# Reshaping a minibinder against an Activator of Hsp90 ATPase homologue domain

The target is Activator of Hsp90 ATPase homologue 1/2-like C-terminal domain-containing protein.

Target sequence: MATNISTILLNASLEKVWNTLTQPELVKQWQYGSDLITDWKIGNEIRFRNEWEGQVFEQWGTVLEVIPNQKIKYSLFFPRPELEDKPENYFIMSYILSEENHKIKLEIVQEDNRPGAAQEKPQDEQNPILQGLKTLIES

Starting binder: DEEEEEKLEPAFIIIMQMILEMIRNPTKSIEKEAKEFVKEIQEENPSAKDIIKDLLKKLKKFFRKFSSPGKDILFEVIDELIDVVDE

Structure prediction before any mutation:
């Protein structure tokens, strides 16, 4: 099992940060055109979908926790031929918001139990995806 | 060569899923894992170098059409995968 963490500080309202993480139309903007499909109801499916030249690429999981303006947590499976679709091959994503020195702190935590899971140094705004997210939120 | 491209379709699907994992999970870099996979595919298909490169270039073109402030670094990752094929 590996746990990988990213942390960024955001100069924006809590509501703006929350909406950018949870509303499909905003997620699409920082997730390179990915469609987020979920009702954010605990126990229901969460799914991400991309299409490329008529081919559909999807990842899916289950909404595990939703605390409005504070936390979302979900499992997610990336299908690969060598991985069976069973719980130990899902990773767990958590997005956690708190206030820190008049800014919003976003902590992103990934738990990875898949074979060969790697633990890396914590990430921050230098990660390209997080740069895009921060820019979108603070625009 | 369409027959060779069809044989490589499963590998391309895995590469696409890896890039999507990097986009979805901004908590780690998958660059090393992706490079190792591309190298393995090239070694198993030594005559398919140009086909693998063309698929990676199409993938880069696909993601380029989506506006994002951070997209240059994503394309650097894809360019590094292309460089692995040339090695």
């Amino acid at each position: 099992m590996a746990t990988n963490i990213s942390t960024i500080l955001l100069n924006a309202s809590l509501e703006k940060v929350w909406n950018t993480l949870t509303q499909p139309e905003l997620v699409k903007q920082w997730q390179y055109g990915s469609d987020l499909i979920t009702d954010w109801k605990i126990g229901n499916e969460i799914r991400f979908r991309n299409e490329w030249e008529g081919q559909v690429f999807e990842q899916w999981g289950t909404v595990l926790e939703v605390i409005p303006n504070q936390k979302i947590k979900y499992s997610l499976f990336f299908p690969r031929p060598e991985l069976e679709d069973k719980p130990e091959n899902y990773f767990i994503m958590s997005y956690i918001l708190s206030e820190e020195n008049h800014k919003i702190k976003l902590e992103i935590v990934q738990e990875d139990n898949r074979p060969g899971a790697a633990q890396e140094k914590p990430q921050d705004e230098q990660n390209p995806i997080l740069q895009g997210l921060k820019t979108l939120i603070e625009s | 060569d369409e027959e060779e491209e069809e044989k490589l379709e499963p590998a391309f699907i895995i590469i696409m899923q890896m890039i999507l994992e990097m986009i979805r999970n901004p908590t780690k870099s998958i660059e090393k894992e992706a490079k190792e996979f591309v190298k393995e595919i090239q070694e198993e298909n030594p005559s398919a170098k140009d086909i693998i490169k063309d698929l990676l270039k199409k993938l880069k073109k696909f993601f380029r059409k989506f506006s994002s402030p951070g997209k240059d670094i994503l394309f650097e990752v894809i360019d590094e995968l292309i460089d692995v094929v040339d090695e």

All structures and outcomes described here are model predictions, and none comes from an experiment.

## The flanks near target Y32 and R80

The first mutant makes the swaps E9D/F66K in the starting binder, and the predicted effect is negative. In binder helix 1, E9 hydrogen-bonds to target Q55, whereas the shorter D9 finds no lasting partner. Binder loop residue F66 rests against target Y32 and G33, but K66 only grazes Y32. Either the shorter reach or the missing aromatic ring could be responsible. The starting design remains the incumbent, the design on which the next mutant is built.

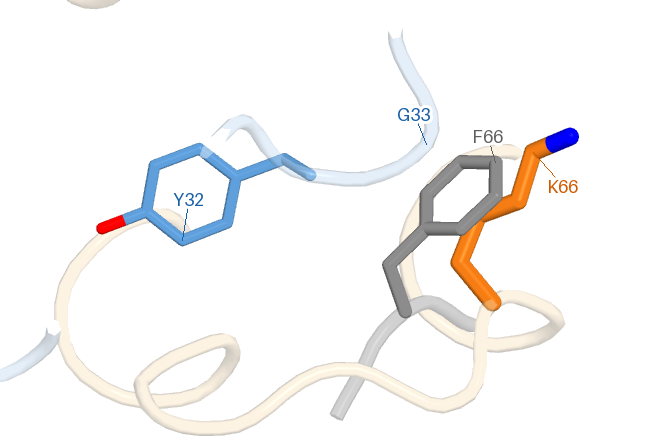
F66K beside target Y32 and G33, with the old side chain in gray, the new one in orange and target residues in blue. Each close-up shows one of several predicted models, with close polar atoms joined by dashes; the text goes by what most predictions agree on, which may be fewer bonds.

E33F/K71Q also has a negative predicted effect. E33, in binder helix 2, forms a salt bridge with target R80 that an uncharged phenylalanine cannot replace. K71, in helix 4, lies against target Y32 and hydrogen-bonds to it through the backbone, while Q71 hardly reaches it. Both swaps give something up, so neither can be singled out.

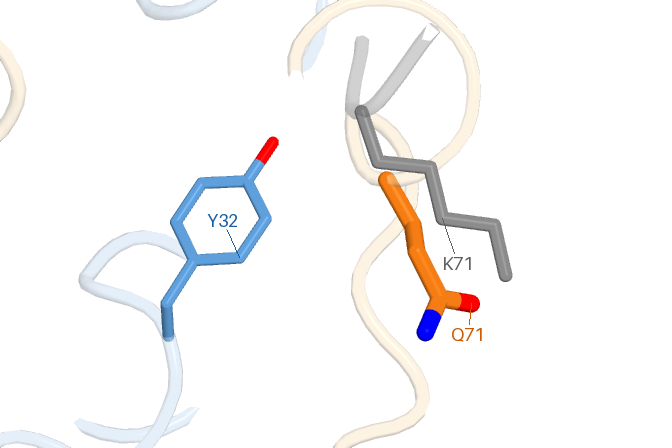
K71Q beside target Y32.

For I14T, the predicted effect is positive. In helix 1, the binder's isoleucine touches target P81, and the smaller, more polar threonine leans on R80 instead. Binder P10 takes up the contact with P81. Farther away, binder N25 gains a hydrogen bond to target Q110, and the backbone of binder P26 switches from target S6 to N127. Threonine may suit the neighborhood of a charged arginine better, or it may let the binder settle differently. This mutant becomes the incumbent.

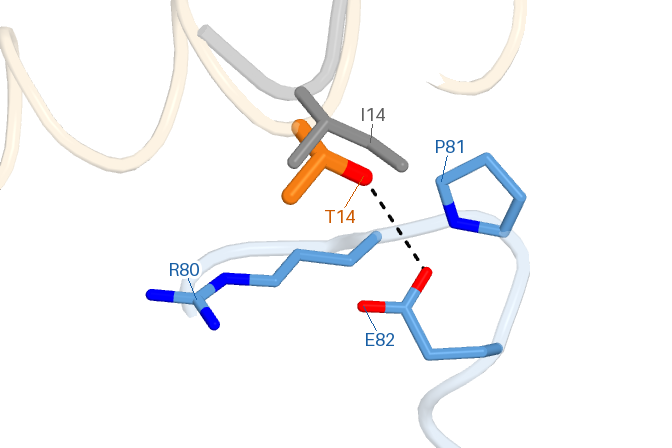
I14T with target R80, P81 and E82.

## The end of helix 1 and the loop before helix 4

L20V comes out neutral in the prediction. Binder L20 only skims target N50, F57, Q59 and F78, while valine sits against W52, F57 and F78. Elsewhere, binder I13 gains contact with target F57, but binder F12 loses target W52. The gains and losses plausibly cancel, and the incumbent keeps its leucine.

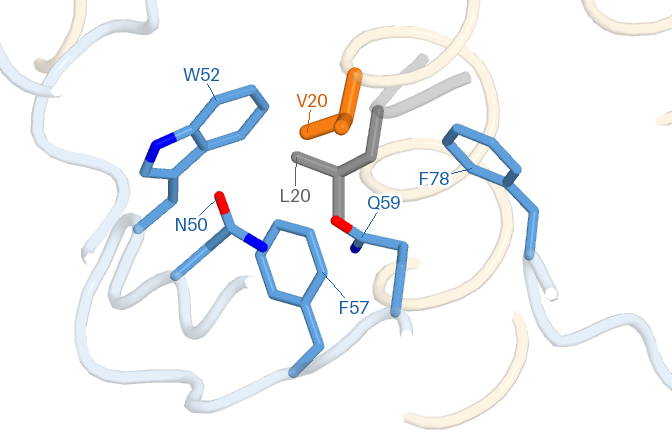
L20V among target N50, W52, F57, Q59 and F78.

With R24T/F63W, the predicted effect is negative. Binder R24 hydrogen-bonds to target Q31, S34, N50 and Q59 while lying against F48 and F78. Arginine suits such a mixed site because it carries a broad, hydrogen-bonding tip on a long stem. T24 touches target Q31 and F48 and makes a backbone bond to Y95, but the arginine's network is gone. In helix 3, W63 keeps the contact with target Y32 and adds a hydrogen bond to its backbone. Losing R24 therefore looks like the greater cost, although the pair does not isolate it.

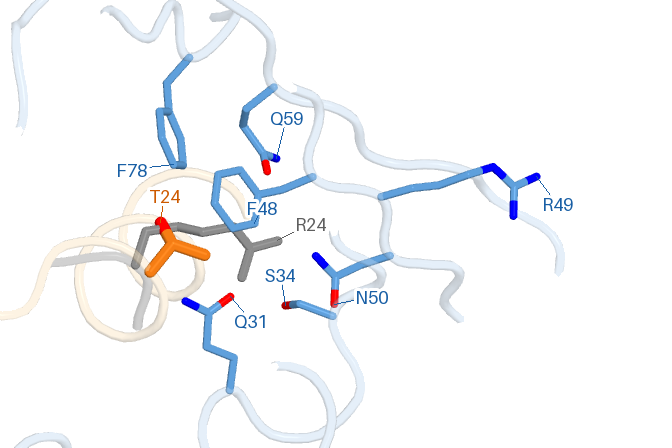
R24T in the site that includes target Q31, S34, F48, N50, Q59 and F78.

The predicted effect of G70S is neutral. This binder loop glycine only brushes target Y32, P128 and I129, and serine makes no consistent contact. Its hydroxyl apparently finds nothing useful on the target, and the swap is not kept.

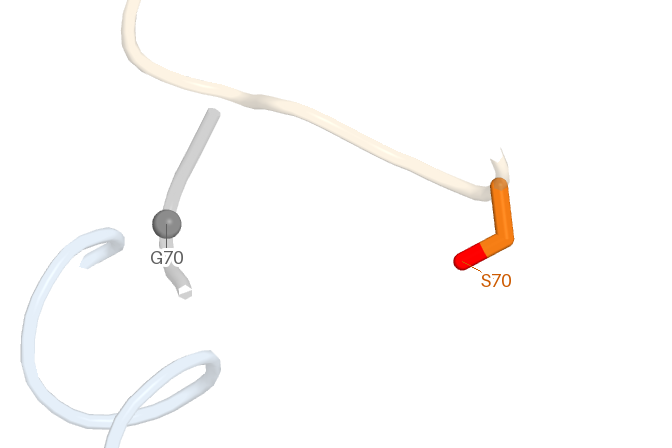
G70S, with the old binder laid onto the new pose and no target residue near enough to draw.

R24S/G70I has a strongly negative predicted effect. Of the arginine's partners, binder S24 keeps only target Q31. I70 does reach target Y32 and I129, but the mutant fares poorly despite that contact. A short side chain at position 24 again seems unable to span the site, though replacing a flexible loop glycine with a branched residue may carry its own penalty.

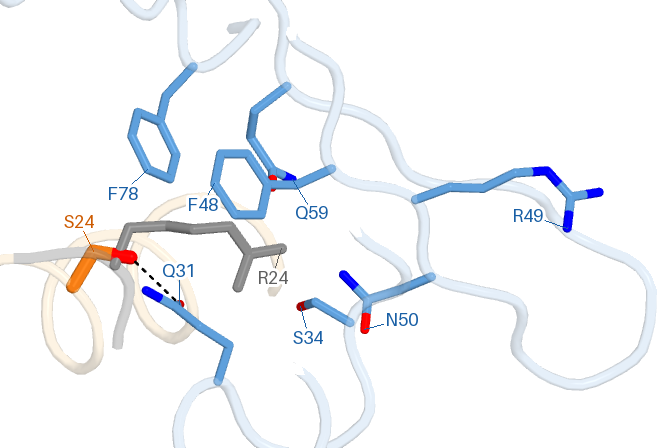
R24S with target residues including Q31, S34, F48, N50, Q59 and F78.

M22I leaves the prediction essentially unchanged. Binder M22, in helix 1, has only a glancing contact with target I129, and isoleucine has none that persists. The position seems to contribute little to the interface, and methionine stays.

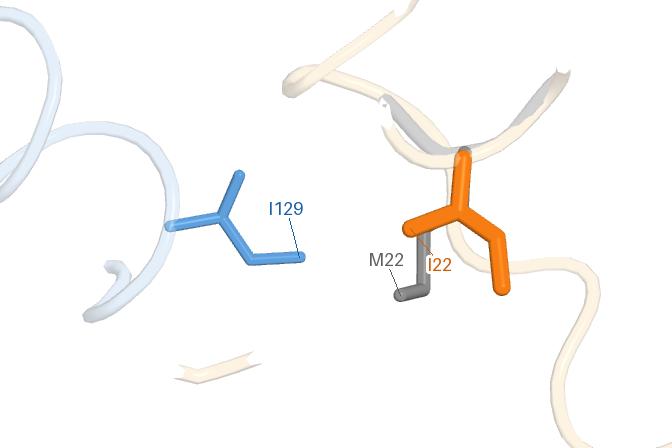
M22I near target I129.

## Around target W52 and F57

For F12D/I30F/F62P, the predicted effect is large and negative. Binder F12 in helix 1 and F62 in helix 3 both lie against target W52. D12 replaces a ring with a charge and loses that contact. P62 still touches W52 but loses target E51, and proline tends to disrupt helices because it cannot donate a backbone hydrogen bond. Binder position 30 has no stable target contact before or after, so any effect there is probably indirect. Lost aromatic contact and a strained fold are both plausible causes.

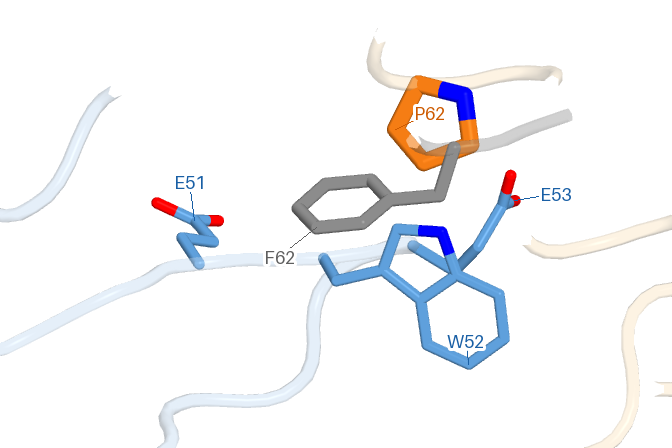
F62P beside target E51, W52 and E53.

L59I is neutral in its predicted effect. Neither side chain at this helix 3 position holds a target contact in this comparison, and the two are alike in size and hydrophobicity. The incumbent stands.

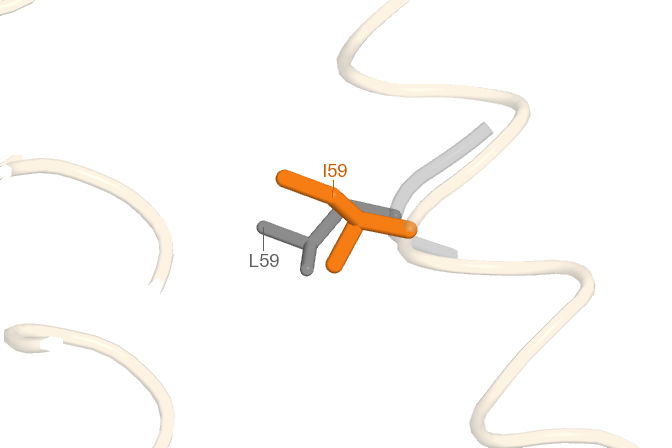
L59I, with no target residue near enough to draw.

The next mutant, M16L/T27N, gives a positive predicted effect. Binder L16 keeps methionine's contacts with target W52 and F57, using a less flexible side chain. In the loop after helix 1, T27 rests on target I5, S6 and I108. N27 instead hydrogen-bonds to target S6 and the backbones of I5 and K121, and touches N4 and Q123. An amide can both donate and accept hydrogen bonds, which may suit this polar patch, but leucine could contribute too. Both swaps pass into the new incumbent.

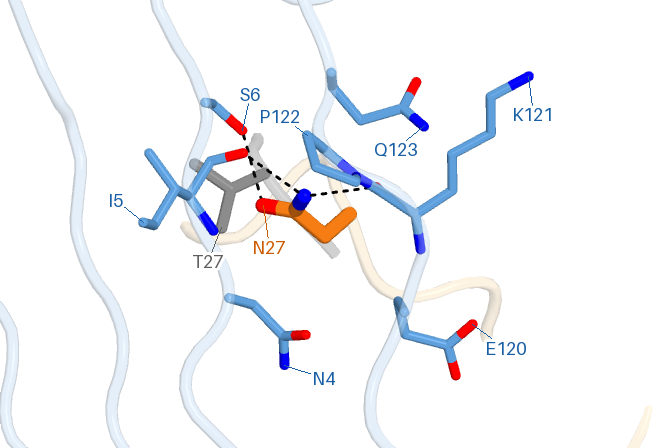
T27N with target residues including N4, I5, S6, K121 and Q123.

The predicted effect of Q17Y/M18Y/F62M is strongly negative. Binder Q17 hydrogen-bonds to target Q59 and the backbone of E58, and tyrosine trades those bonds for nonpolar contact with F57 and P79. The other swaps keep their partners, with Y18 against target R80 and M62 against target W52. The lost glutamine bonds are the most visible cost, although extra bulk at position 18 or the missing ring at 62 could also matter.

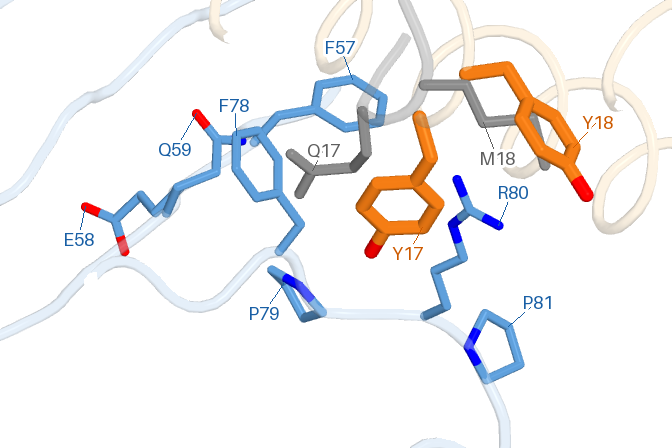
Q17Y and M18Y with target F57, E58, Q59 and the stretch from F78 to P81.

## Helix 1, its adjoining loop and the target Y32 patch

E9F/N27K/L74W has a positive predicted effect. Binder E9 hydrogen-bonds to target Q55 but sits near the similarly charged E53. F9 removes that likely repulsion and lies against target W52, E53 and Q55. Binder K27 exchanges the asparagine's hydrogen bonds for a bond to target Q110 and a salt bridge with D112, despite the nearby positive charge of R114. In helix 4, W74 keeps leucine's contact with target Y32, adds a hydrogen bond to it and reaches I129. Each swap has plausible chemistry, but their shares cannot be separated. All are carried forward in the new incumbent.

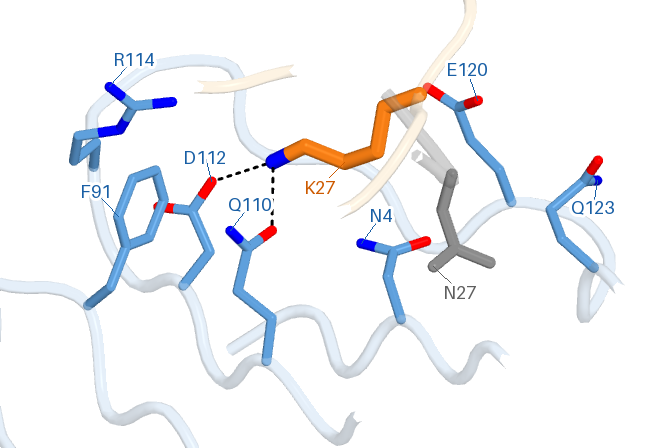
N27K with target residues including N4, Q110, D112, R114 and E120.

For N25S, the predicted effect is neutral. Binder N25 hydrogen-bonds to target S6 and the backbone of N4, and touches I108 and Q110. Serine keeps only the Q110 contact. The contacts do not explain why this costs so little, and the incumbent retains N25.

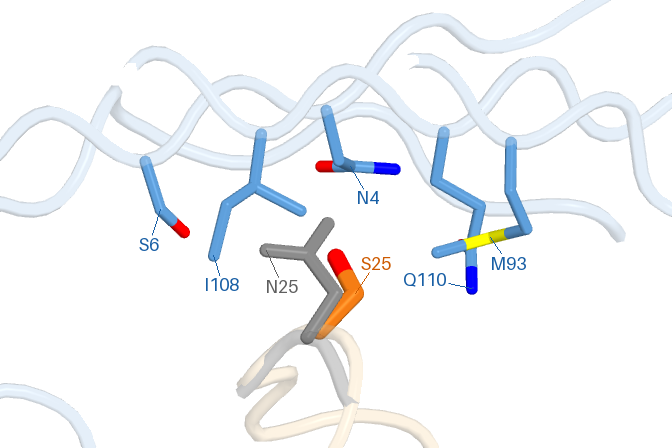
N25S among target N4, S6, M93, I108 and Q110.

A negative predicted effect follows from E21D/F66L. Binder E21 forms salt bridges with target R80 and R114. The shorter D21 stays against target F78 and F91 and still pairs with R80, but loses R114. Binder L66 keeps target Y32 and loses G33. These swaps look conservative, yet each reduces reach, and either may account for the result.

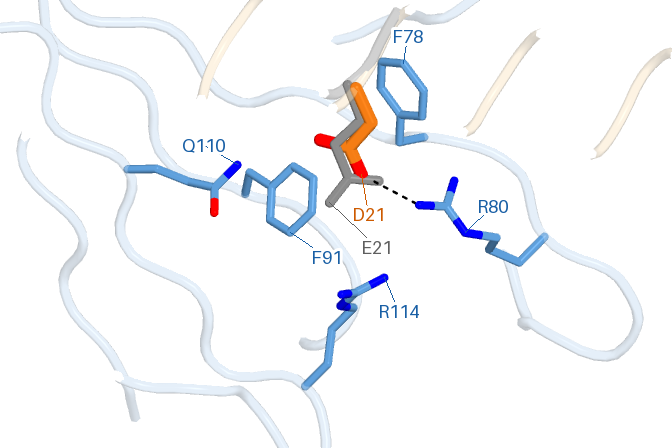
E21D with target F78, R80, F91, Q110 and R114.

L16V, on its own, has a strongly negative predicted effect. Binder L16 spans target W52 and F57, while valine reaches only F57. Binder F9 and I13 also lose W52, and F9 loses target E53. Methionine and leucine both reach the two rings, so position 16 seems to need enough length to hold this hydrophobic cluster together. Valine's lower preference for helices may add to the cost.

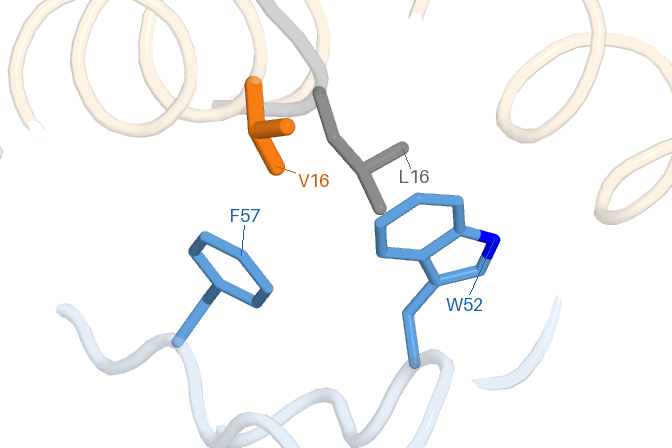
L16V beside target W52 and F57.

With Q17V/P26M/F66Y, the predicted effect is again large and negative. Binder V17 touches target F57 and F78 but cannot make glutamine's hydrogen bonds to E58 and Q59. Binder M26 keeps target I129 and L130, loses Q123 and N127, and removes proline's restraint on the loop. Y66 preserves the contacts with target Y32 and G33. Binder N25 also loses its bonds to target N4 and S6, suggesting a shifted loop. Positions 17 and 26 are the likelier causes, though neither is tested alone.

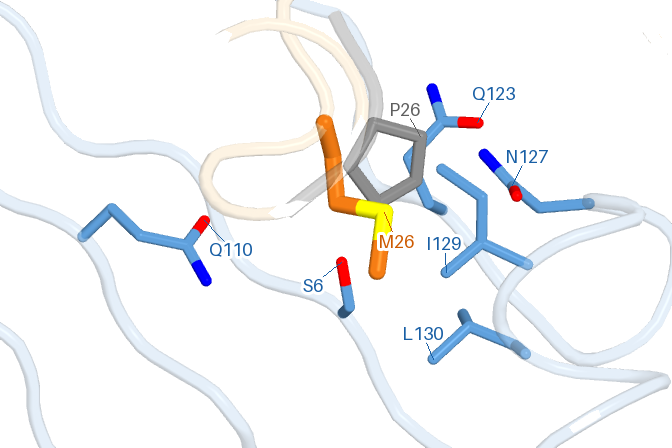
P26M with target S6, Q110, Q123, N127, I129 and L130.

## The interface as a whole

The best design is the last incumbent, which carries E9F/I14T/M16L/T27K/L74W. Relative to the start, the combined predicted effect is strongly positive, and the interface is modelled with confidence.

Final binder: DEEEEEKLFPAFITILQMILEMIRNPKKSIEKEAKEFVKEIQEENPSAKDIIKDLLKKLKKFFRKFSSPGKDIWFEVIDELIDVVDE

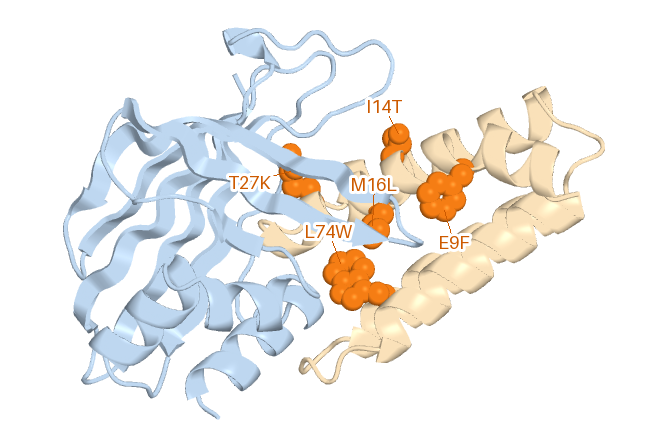
The whole final complex, with the target in pale blue, the binder in pale orange and side chains that differ from the start as orange spheres.

The predictions favor a binder that covers target W52 and F57 with hydrophobic side chains, here F9, F12, I13, L16 and F62. Leucine's advantage over valine at position 16 is especially clear, since that swap is tested alone. So is the swap at position 14, where threonine is preferred to isoleucine beside target R80 and P81.

Further along helix 1, the favored designs keep long polar residues: Q17 for target E58 and Q59, E21 for target R80 and R114, and R24 for the site around target Q31, F48 and F78. They follow these with P26 and a polar residue at 27, ultimately lysine facing target D112. Around target Y32, they place the aromatic F63, F66 and W74. These preferences are less certain because they rest on combined swaps.

The modest swaps tried at binder positions 20, 22, 25, 59 and 70 make little difference on their own. The predictions disfavor mutants that shorten positions 21 or 24, put valine at 16, strip the hydrogen bonds from 17, replace interface rings with charges, or put proline into helix 3.